# Mutations in a minibinder against a bacterial DUF6036 domain-containing protein

The binder covers a mixed surface on its target, a bacterial DUF6036 domain-containing protein. Acidic side chains project from the target's strands, a neighbouring loop exposes a phenylalanine, and helices and loops supply hydrophobic patches. The 63-residue minibinder meets this surface with an N-terminal loop and two helices.

Target sequence: MFRALEAAKVRYLVVGGVAVVLHGHLRFTADLDLVVQLEETNVRNAITALQALGFNPRAPVDPMELADAATRRSWIRDKGLTVFSLWSVEMPGTEVDLFVEEPFDFDDADTRAISADLGGIVVRVVGRDDLIAMKRAVGRPKDLEDAAVLTSLSEHDE

Starting binder sequence: MRFRGAPPSPARAAREARFEPAFERFLPRFLRHVRARGGALARLPRVELYKIATILFILAESP

Predicted starting complex, target first:
């Protein structure tokens, strides 16, 4: 997956539980949360790459509709949608969740992001401070726990 | 800046409960395999190997 996104020059950032693990809070997480830059060409390239890998939408829609801003606005307004979910038979325990709105200014957050080299797999990851802010904004007990641990780790990095 | 505000779905919680035991079995097998093969991965701290194991488990990919 990540090799295909990189080959297609897709701009994305890993967020959520995987980003928490990649920043050093080791805990089990099963789902992959991505912020894909919501520029139309970038979204089309992301969806093309994911479809070629056998990812299918959870909802009964053409996943290429995610590239259309008016369609995303209607999903948010009419259905309260926050993520567009994809699944694959090759990853039966995992859901790939794409944000239907950018939770930050993507270009700005990208300047703070990191590249994680994980045994030859390069993964773009949201910056630690942006991840903490996202967790605090969600505010559930688990998310506040993640934020607290990530904050503690940044105090020890020096 | 707008953040994801919805609570986790029951389906996400159910998937995590279902697959966490499989990850608990996968992780020690992965660590033994890396140690047996040696090389650059075997020299990494456990924290870094955990990160790699997480990605490999989620994506069903090999290093």
């Amino acid at each position: 997956m990540f090799r295909a996104l990189e080959a297609a020059k897709v701009r994305y950032l890993v967020v959520g539980g995987v980003a928490v693990v990649l920043h050093g809070h080791l805990r089990f997480t099963a789902d992959l949360d991505l912020v894909v830059q919501l520029e139309e060409t970038n979204v089309r390239n992301a969806i093309t790459a994911l479809q070629a890998l056998g990812f299918n939408p959870r909802a009964p829609v053409d996943p290429m509709e995610l590239a259309d801003a008016a369609t995303r606005r209607s999903w948010i307004r009419d259905k309260g949608l926050t993520v567009f979910s994809l699944w694959s038979v090759e990853m039966p325990g995992t859901e790939v969740d794409l944000f239907v709105e950018e939770p930050f200014d993507f270009d700005d957050a990208d300047t703070r992001a990191i590249s994680a080299d994980l045994g030859g797999i390069v993964v773009r990851v949201v910056g630690r401070d942006d991840l903490i802010a996202m967790k605090r904004a969600v505010g559930r007990p688990k998310d506040l726990e993640d934020a607290a641990v990530l904050t503690s780790l940044s105090e020890h990095d020096e | 800046m707008r953040f994801r505000g919805a609570p986790p779905s029951p389906a996400r919680a159910a998937r995590e409960a279902r697959f966490e035991p499989a990850f608990e079995r996968f992780l020690p097998r992965f660590l033994r395999h890396v140690r047996a093969r040696g090389g650059a991965l075997a020299r990494l701290p456990r924290v870094e190997l955990y990160k790699i194991a997480t990605i490999l488990f989620i994506l069903a990919e090999s290093p």

All structures and binding outcomes here are computed predictions, untested by experiment. Each candidate is built from and compared with the parent, the best design up to that point.

## R2H + F23S

Binder R2, in the N-terminal loop, grazes target P103, while F23 in helix 1 rests against target F28. As a result of R2H + F23S, predicted affinity decreases sharply, and the candidate has no reliable placement on the target. Serine cannot reproduce the aromatic packing of F23, which is a plausible cause, although the two mutations cannot be separated.

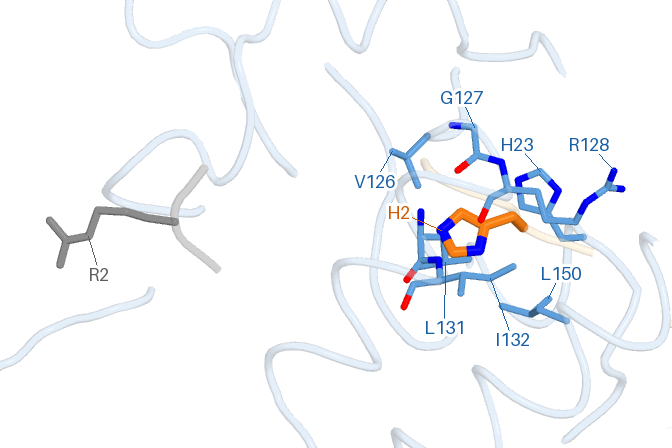
R2H is shown with target residues including H23, R128 and L131, with the old side chain gray, the new one orange and the target's residues blue. Dashes in these pictures mark polar contacts in a single prediction; the text counts only contacts that most of the models share.

## R15Y

In helix 1, binder R15 forms salt bridges with target D31 and E95, though it also lies near the positive charge of target R58. In terms of binding the target, R15Y is predicted to make the binder far inferior to the parent. No dependable bound arrangement emerges, probably because a neutral ring cannot replace arginine's pairing with the acidic side chains.

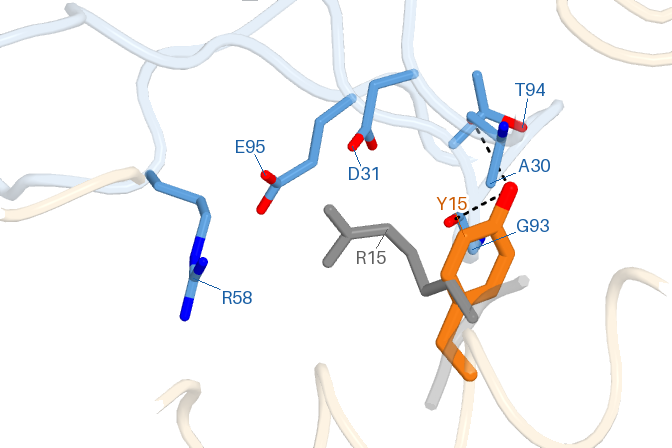
R15Y is shown with target D31, R58, G93 and E95.

## R4M

Binder R4, in the N-terminal loop, only brushes target T82 and F99. In the R4M candidate, the modelled bond with the target is about as strong as in the parent. M4 lies against target A137, while binder F3 loses its contact with target M134. The gain and loss may offset each other, and the mutation is not kept.

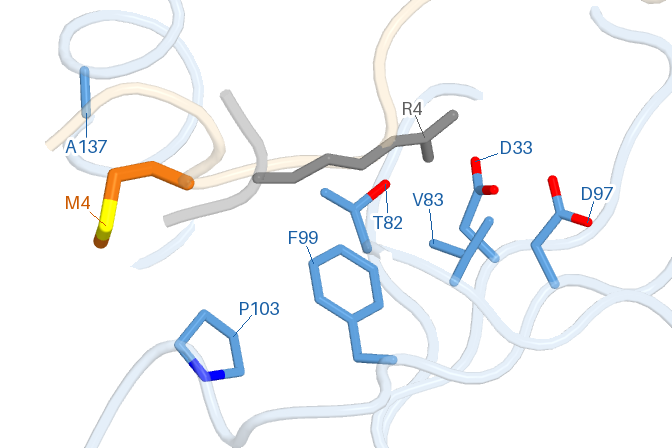
R4M is shown with target T82, F99 and A137.

## K51L

Binder K51, in helix 2, lies against target L22 and hydrogen-bonds to its backbone. As a result of K51L, computed affinity falls steeply, and the binder's position becomes uncertain. Leucine offers hydrophobic bulk but no side-chain donor, which suggests that the hydrogen bond helps to anchor helix 2.

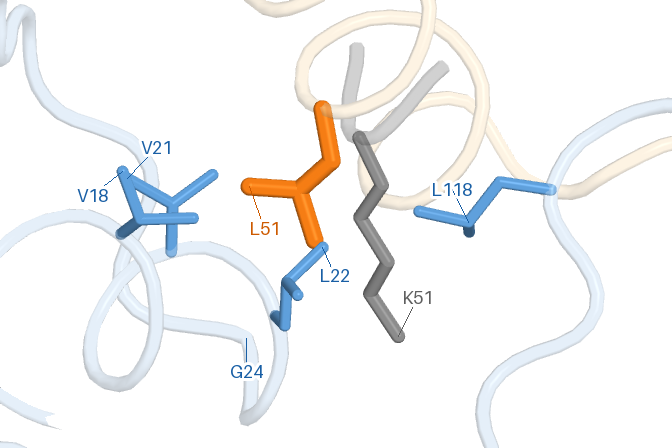
K51L is shown with target V21, L22 and G24.

## E61V

Near the binder's C-terminus, E61 hydrogen-bonds to the backbone of target M1. In terms of binding the target, E61V is expected to leave the binder on par with the parent. V61 makes no persistent target contact, so this terminal hydrogen bond appears dispensable. The parent retains E61.

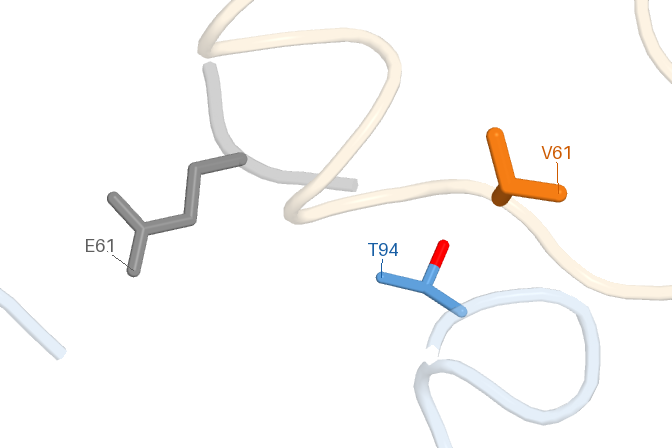
E61V is shown with target T94.

## F3Y

Binder F3 reaches from the N-terminal loop into a patch formed by target P103, A133, M134 and A137. In the F3Y candidate, predicted binding is about as strong as in the parent. Y3 keeps only the packing against M134, and the contacts do not explain why this costs so little. The starting design remains the parent.

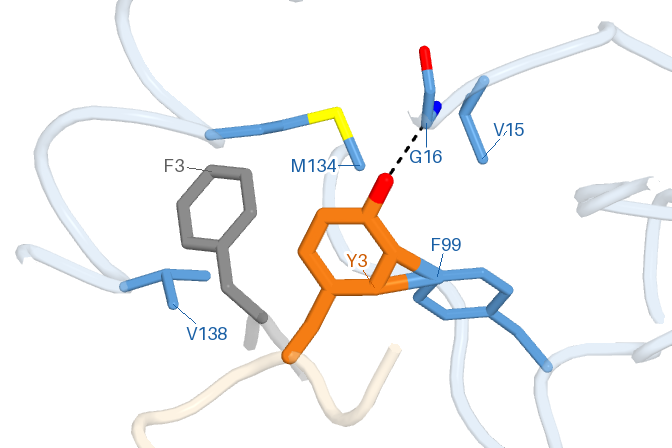
F3Y is shown with target F99, M134 and V138.

## R15S + E16P

Binder R15 pairs with target D31 and E95, and its helix 1 neighbour E16 touches target F28 and forms a salt bridge with target K142. As a result of R15S + E16P, predicted affinity decreases, with no well-defined complex. Both charges disappear, and proline may also distort the helix, so either mutation could be responsible.

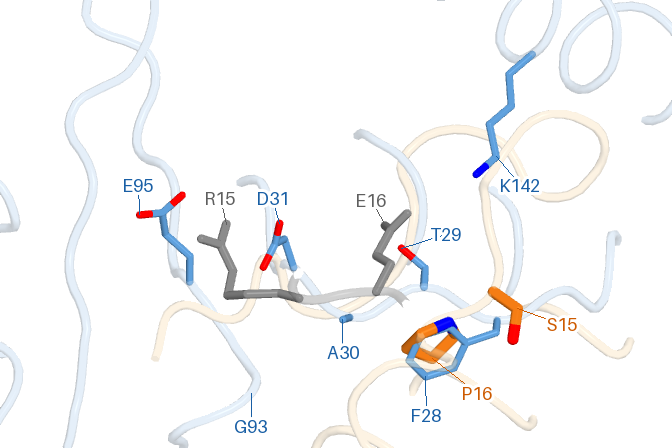
R15S + E16P is shown with target F28, D31, E95 and K142.

## I52R

In helix 2, binder I52 sits against target L118. In terms of binding the target, I52R is predicted to make the binder superior to the parent. R52 still packs against L118, presumably through its aliphatic stem. Its charge may suit the nearby target D117, but no salt bridge appears, and the contacts leave the gain unexplained. This candidate becomes the parent.

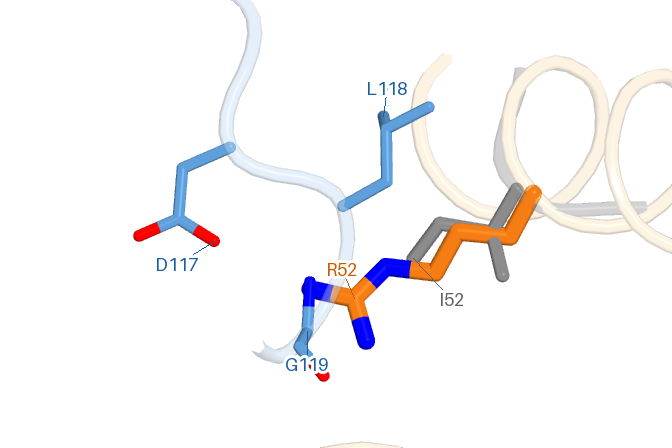
I52R is shown with target D117, L118 and G119.

## R15K + V47Y

In the new parent, binder R15 pairs with target D31, hydrogen-bonds to the backbone of target G93 and lies along target E95. Binder V47, in helix 2, touches target L26. In the R15K + V47Y candidate, the modelled bond with the target is weaker than in the parent.

K15 keeps the salt bridge and hydrogen bond but loses the packing against E95, and Y47 still touches L26. Lysine may be an incomplete substitute for arginine's broad guanidinium group, or tyrosine may fit less well at position 47.

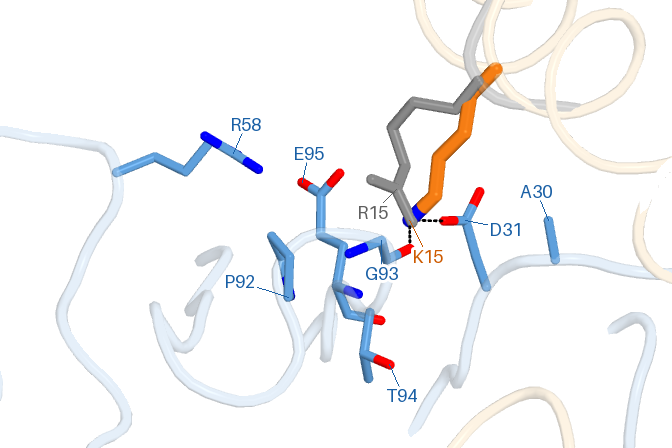
R15K is shown with target D31, G93 and E95.

## A6K + I55F + L59D

Binder A6, in the N-terminal loop, makes glancing contact with target D33, V83, F99, V138 and R140. In helix 2, I55 rests on target F2 and L118, and L59 on target M1 and F2. As a result of A6K + I55F + L59D, expected affinity drops greatly, and the binder cannot be placed reliably. A carboxylate at position 59 would face a hydrophobic patch, and a ring at 55 could crowd it, but no single mutation can be blamed.

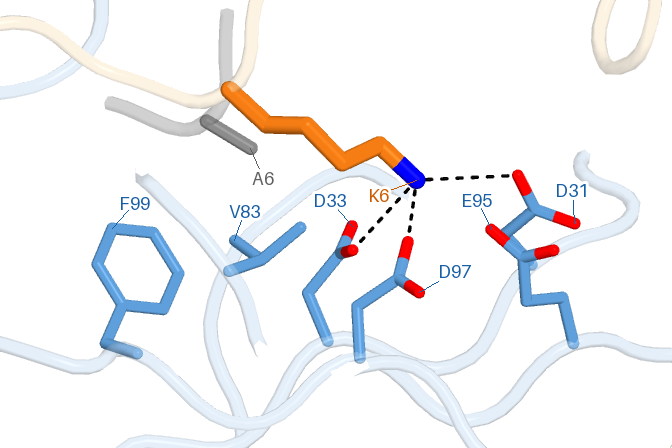
A6K is shown with target D33, V83, D97 and F99.

## A6R + F19M + L41E

Binder A6 skims the surface around target D33 and V83, F19 in helix 1 lies on target G93, and the loop residue L41 has no lasting target contact. In terms of binding the target, A6R + F19M + L41E makes the binder superior to the parent in the prediction.

R6 forms salt bridges with target D33 and D97, packs against V83 and makes a backbone hydrogen bond to target R140. M19 stays on G93, and E41 remains outside the interface. Elsewhere, binder I55 gains contact with target L22, and binder E16 leaves target F28. Arginine's reach into the acidic cluster is the most visible change, though its contribution is not isolated. All three mutations are carried forward.

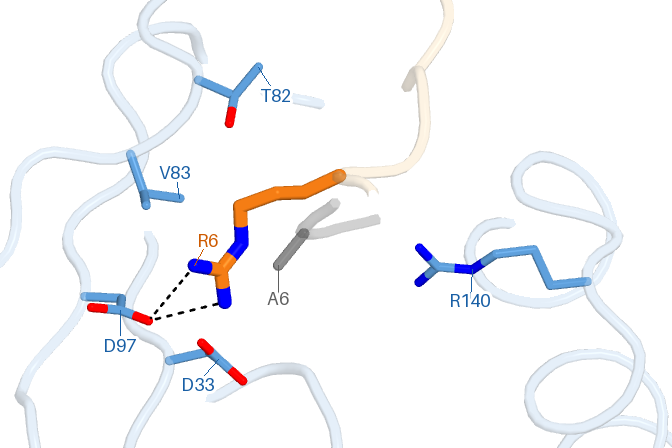
A6R is shown with target D33, V83, D97 and R140.

## E16F + A60G

Binder E16 now sits close to the like charge of target D31, while A60, just past helix 2, lightly touches target E90 and M91. In the E16F + A60G candidate, the computed bond with the target is stronger than in the parent.

F16 packs against target F28, A30 and D31, and G60 remains marginal. Binder R6 adds a salt bridge to D31, binder R15 adds a hydrogen bond to the A30 backbone, and binder M1 meets target P103. Binder R12 gives up its packing against D31 and its salt bridges with target D33 and D97. Exchanging charge repulsion for aromatic packing is a likely benefit, although G60 may also contribute. Both mutations enter the parent.

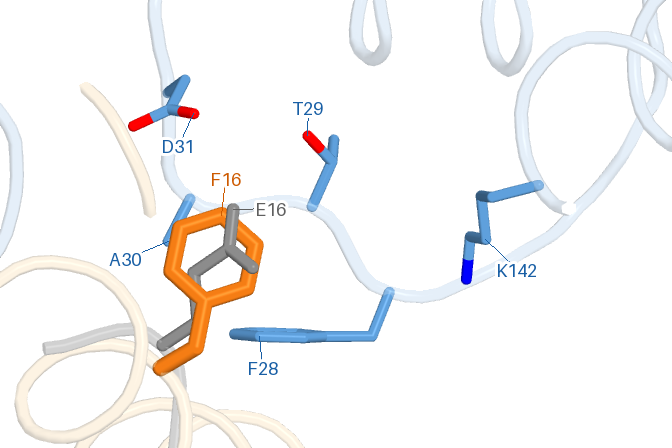
E16F is shown with target F28, A30 and D31.

## P7T + V47M

The binder's loop residue P7 grazes target T82 and R140, and V47 rests on target L26. With P7T + V47M, predicted affinity holds. T7 still brushes R140 and M47 keeps the L26 contact, while binder M1 and F3 lose contact with target P103 and V138, respectively. Methionine seems able to fill valine's hydrophobic role, but neither mutation is kept.

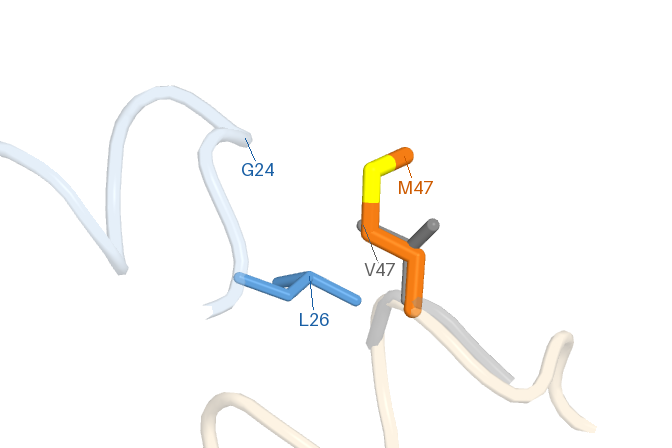
V47M is shown with target G24 and L26.

## M19R + K51A

Binder M19 lies against target F28 and G93. Binder K51 runs along target V21 and L22 and hydrogen-bonds to the L22 backbone. In terms of binding the target, M19R + K51A is predicted to make the binder far inferior to the parent.

R19 keeps methionine's partners, whereas A51 touches target L22 and L118 without the hydrogen bond. Binder F16 loses target A30 and D31, and binder T54 loses V21. New packing by binder R6, R46 and V47 does not appear to compensate. As with K51L, the missing hydrogen bond is a likely cause, although R19 may share responsibility.

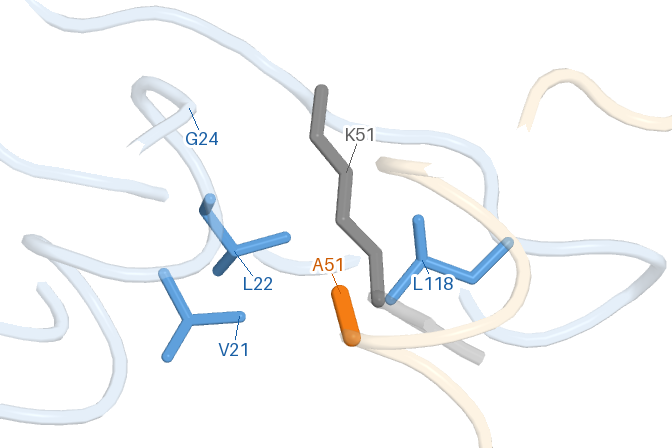
K51A is shown with target V21, L22 and L118.

## E20Y

In helix 1, binder E20 touches target F28. In the E20Y candidate, modelled binding is about as strong as in the parent. Y20 keeps that contact. Binder R15, M19 and F57 gain packing against target E95, A30 and F28, respectively, but R15 loses its hydrogen bonds to the target backbone and binder M1 leaves target P103. These changes may cancel, and E20 is retained.

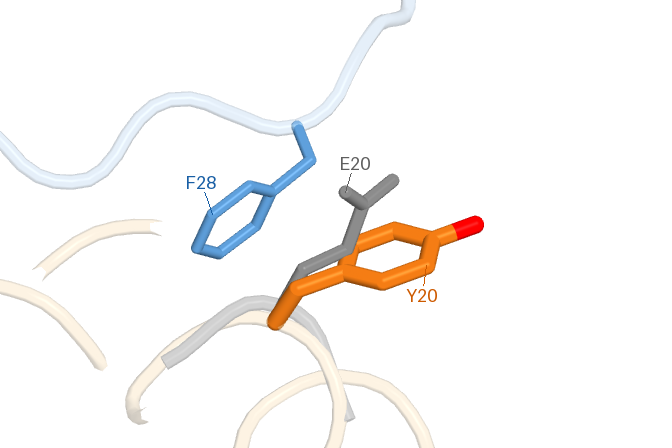
E20Y is shown with target F28.

## R15Q + R52Y

Binder R15 pairs with target D31 and hydrogen-bonds to the backbones of target A30 and G93, while binder R52 lies on target L118. As a result of R15Q + R52Y, predicted affinity decreases sharply.

The binder shifts on the target. Q15 touches G93 and hydrogen-bonds to the backbone of target P92 but has no salt bridge, and Y52 covers target L118 and G119. Binder M19 gains target A30, while binder M1 and F3 lose target P103, and F3 also loses target F99. Loss of charge at position 15 fits the earlier results, though removing R52 may add to the cost.

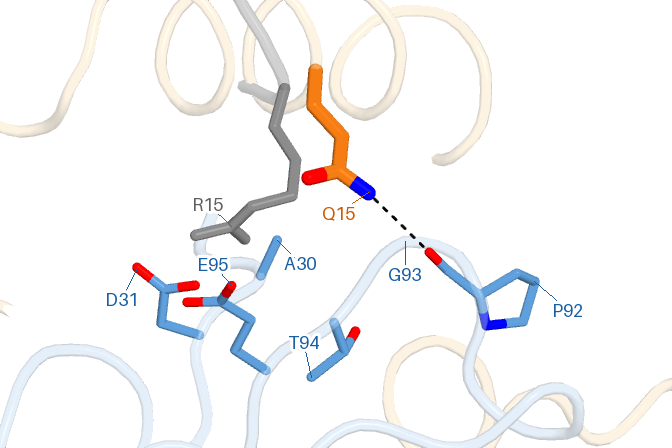
R15Q is shown with target A30, D31, P92 and G93.

## A6R + E16F + F19M + L41E + I52R + A60G

The best design carries these six mutations. It is predicted to bind far better than the starting design, and its interface is modelled with confidence.

Final binder sequence: MRFRGRPPSPARAARFARMEPAFERFLPRFLRHVRARGGAEARLPRVELYKRATILFILGESP

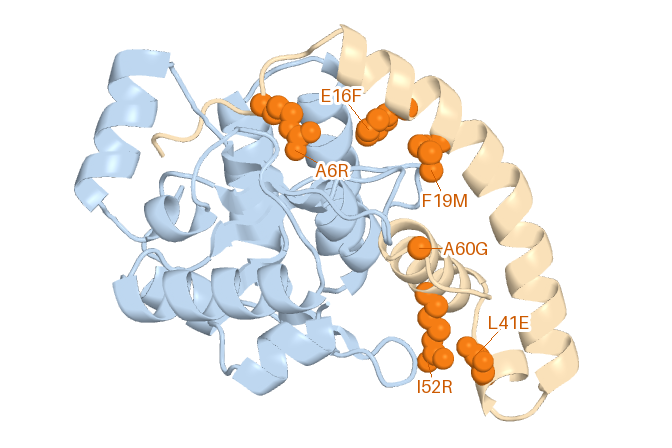
The whole final complex is shown with the target pale blue, the binder pale orange and the side chains that differ from the start as orange spheres.

The predictions favor long, positive side chains facing the target's acidic cluster. Binder R6 pairs with target D31, D33 and D97, and binder R12 and R15 also engage D31. Around target F28, they favor aromatic or hydrophobic side chains, as in binder F16, M19 and F23, although the evidence for positions 6, 16, 19 and 23 comes from combined mutations.

Along helix 2, the preferred residues are lysine at 51, bonded to the backbone of target L22, and arginine at 52, beside target L118. Binder Y50, T54, I55, I58 and L59 supply the surrounding packing. Positions 3, 4, 7, 20 and 61 tolerate the substitutions tried, and position 47 accepts methionine, all without predicted gain.

The predictions argue against replacing binder R15 or K51, since every candidate that does so fares worse. More tentatively, they disfavor an acidic residue at binder position 16 beside target D31, a small polar residue at 23, and added bulk at 55 or negative charge at 59 against the hydrophobic patch around target F2.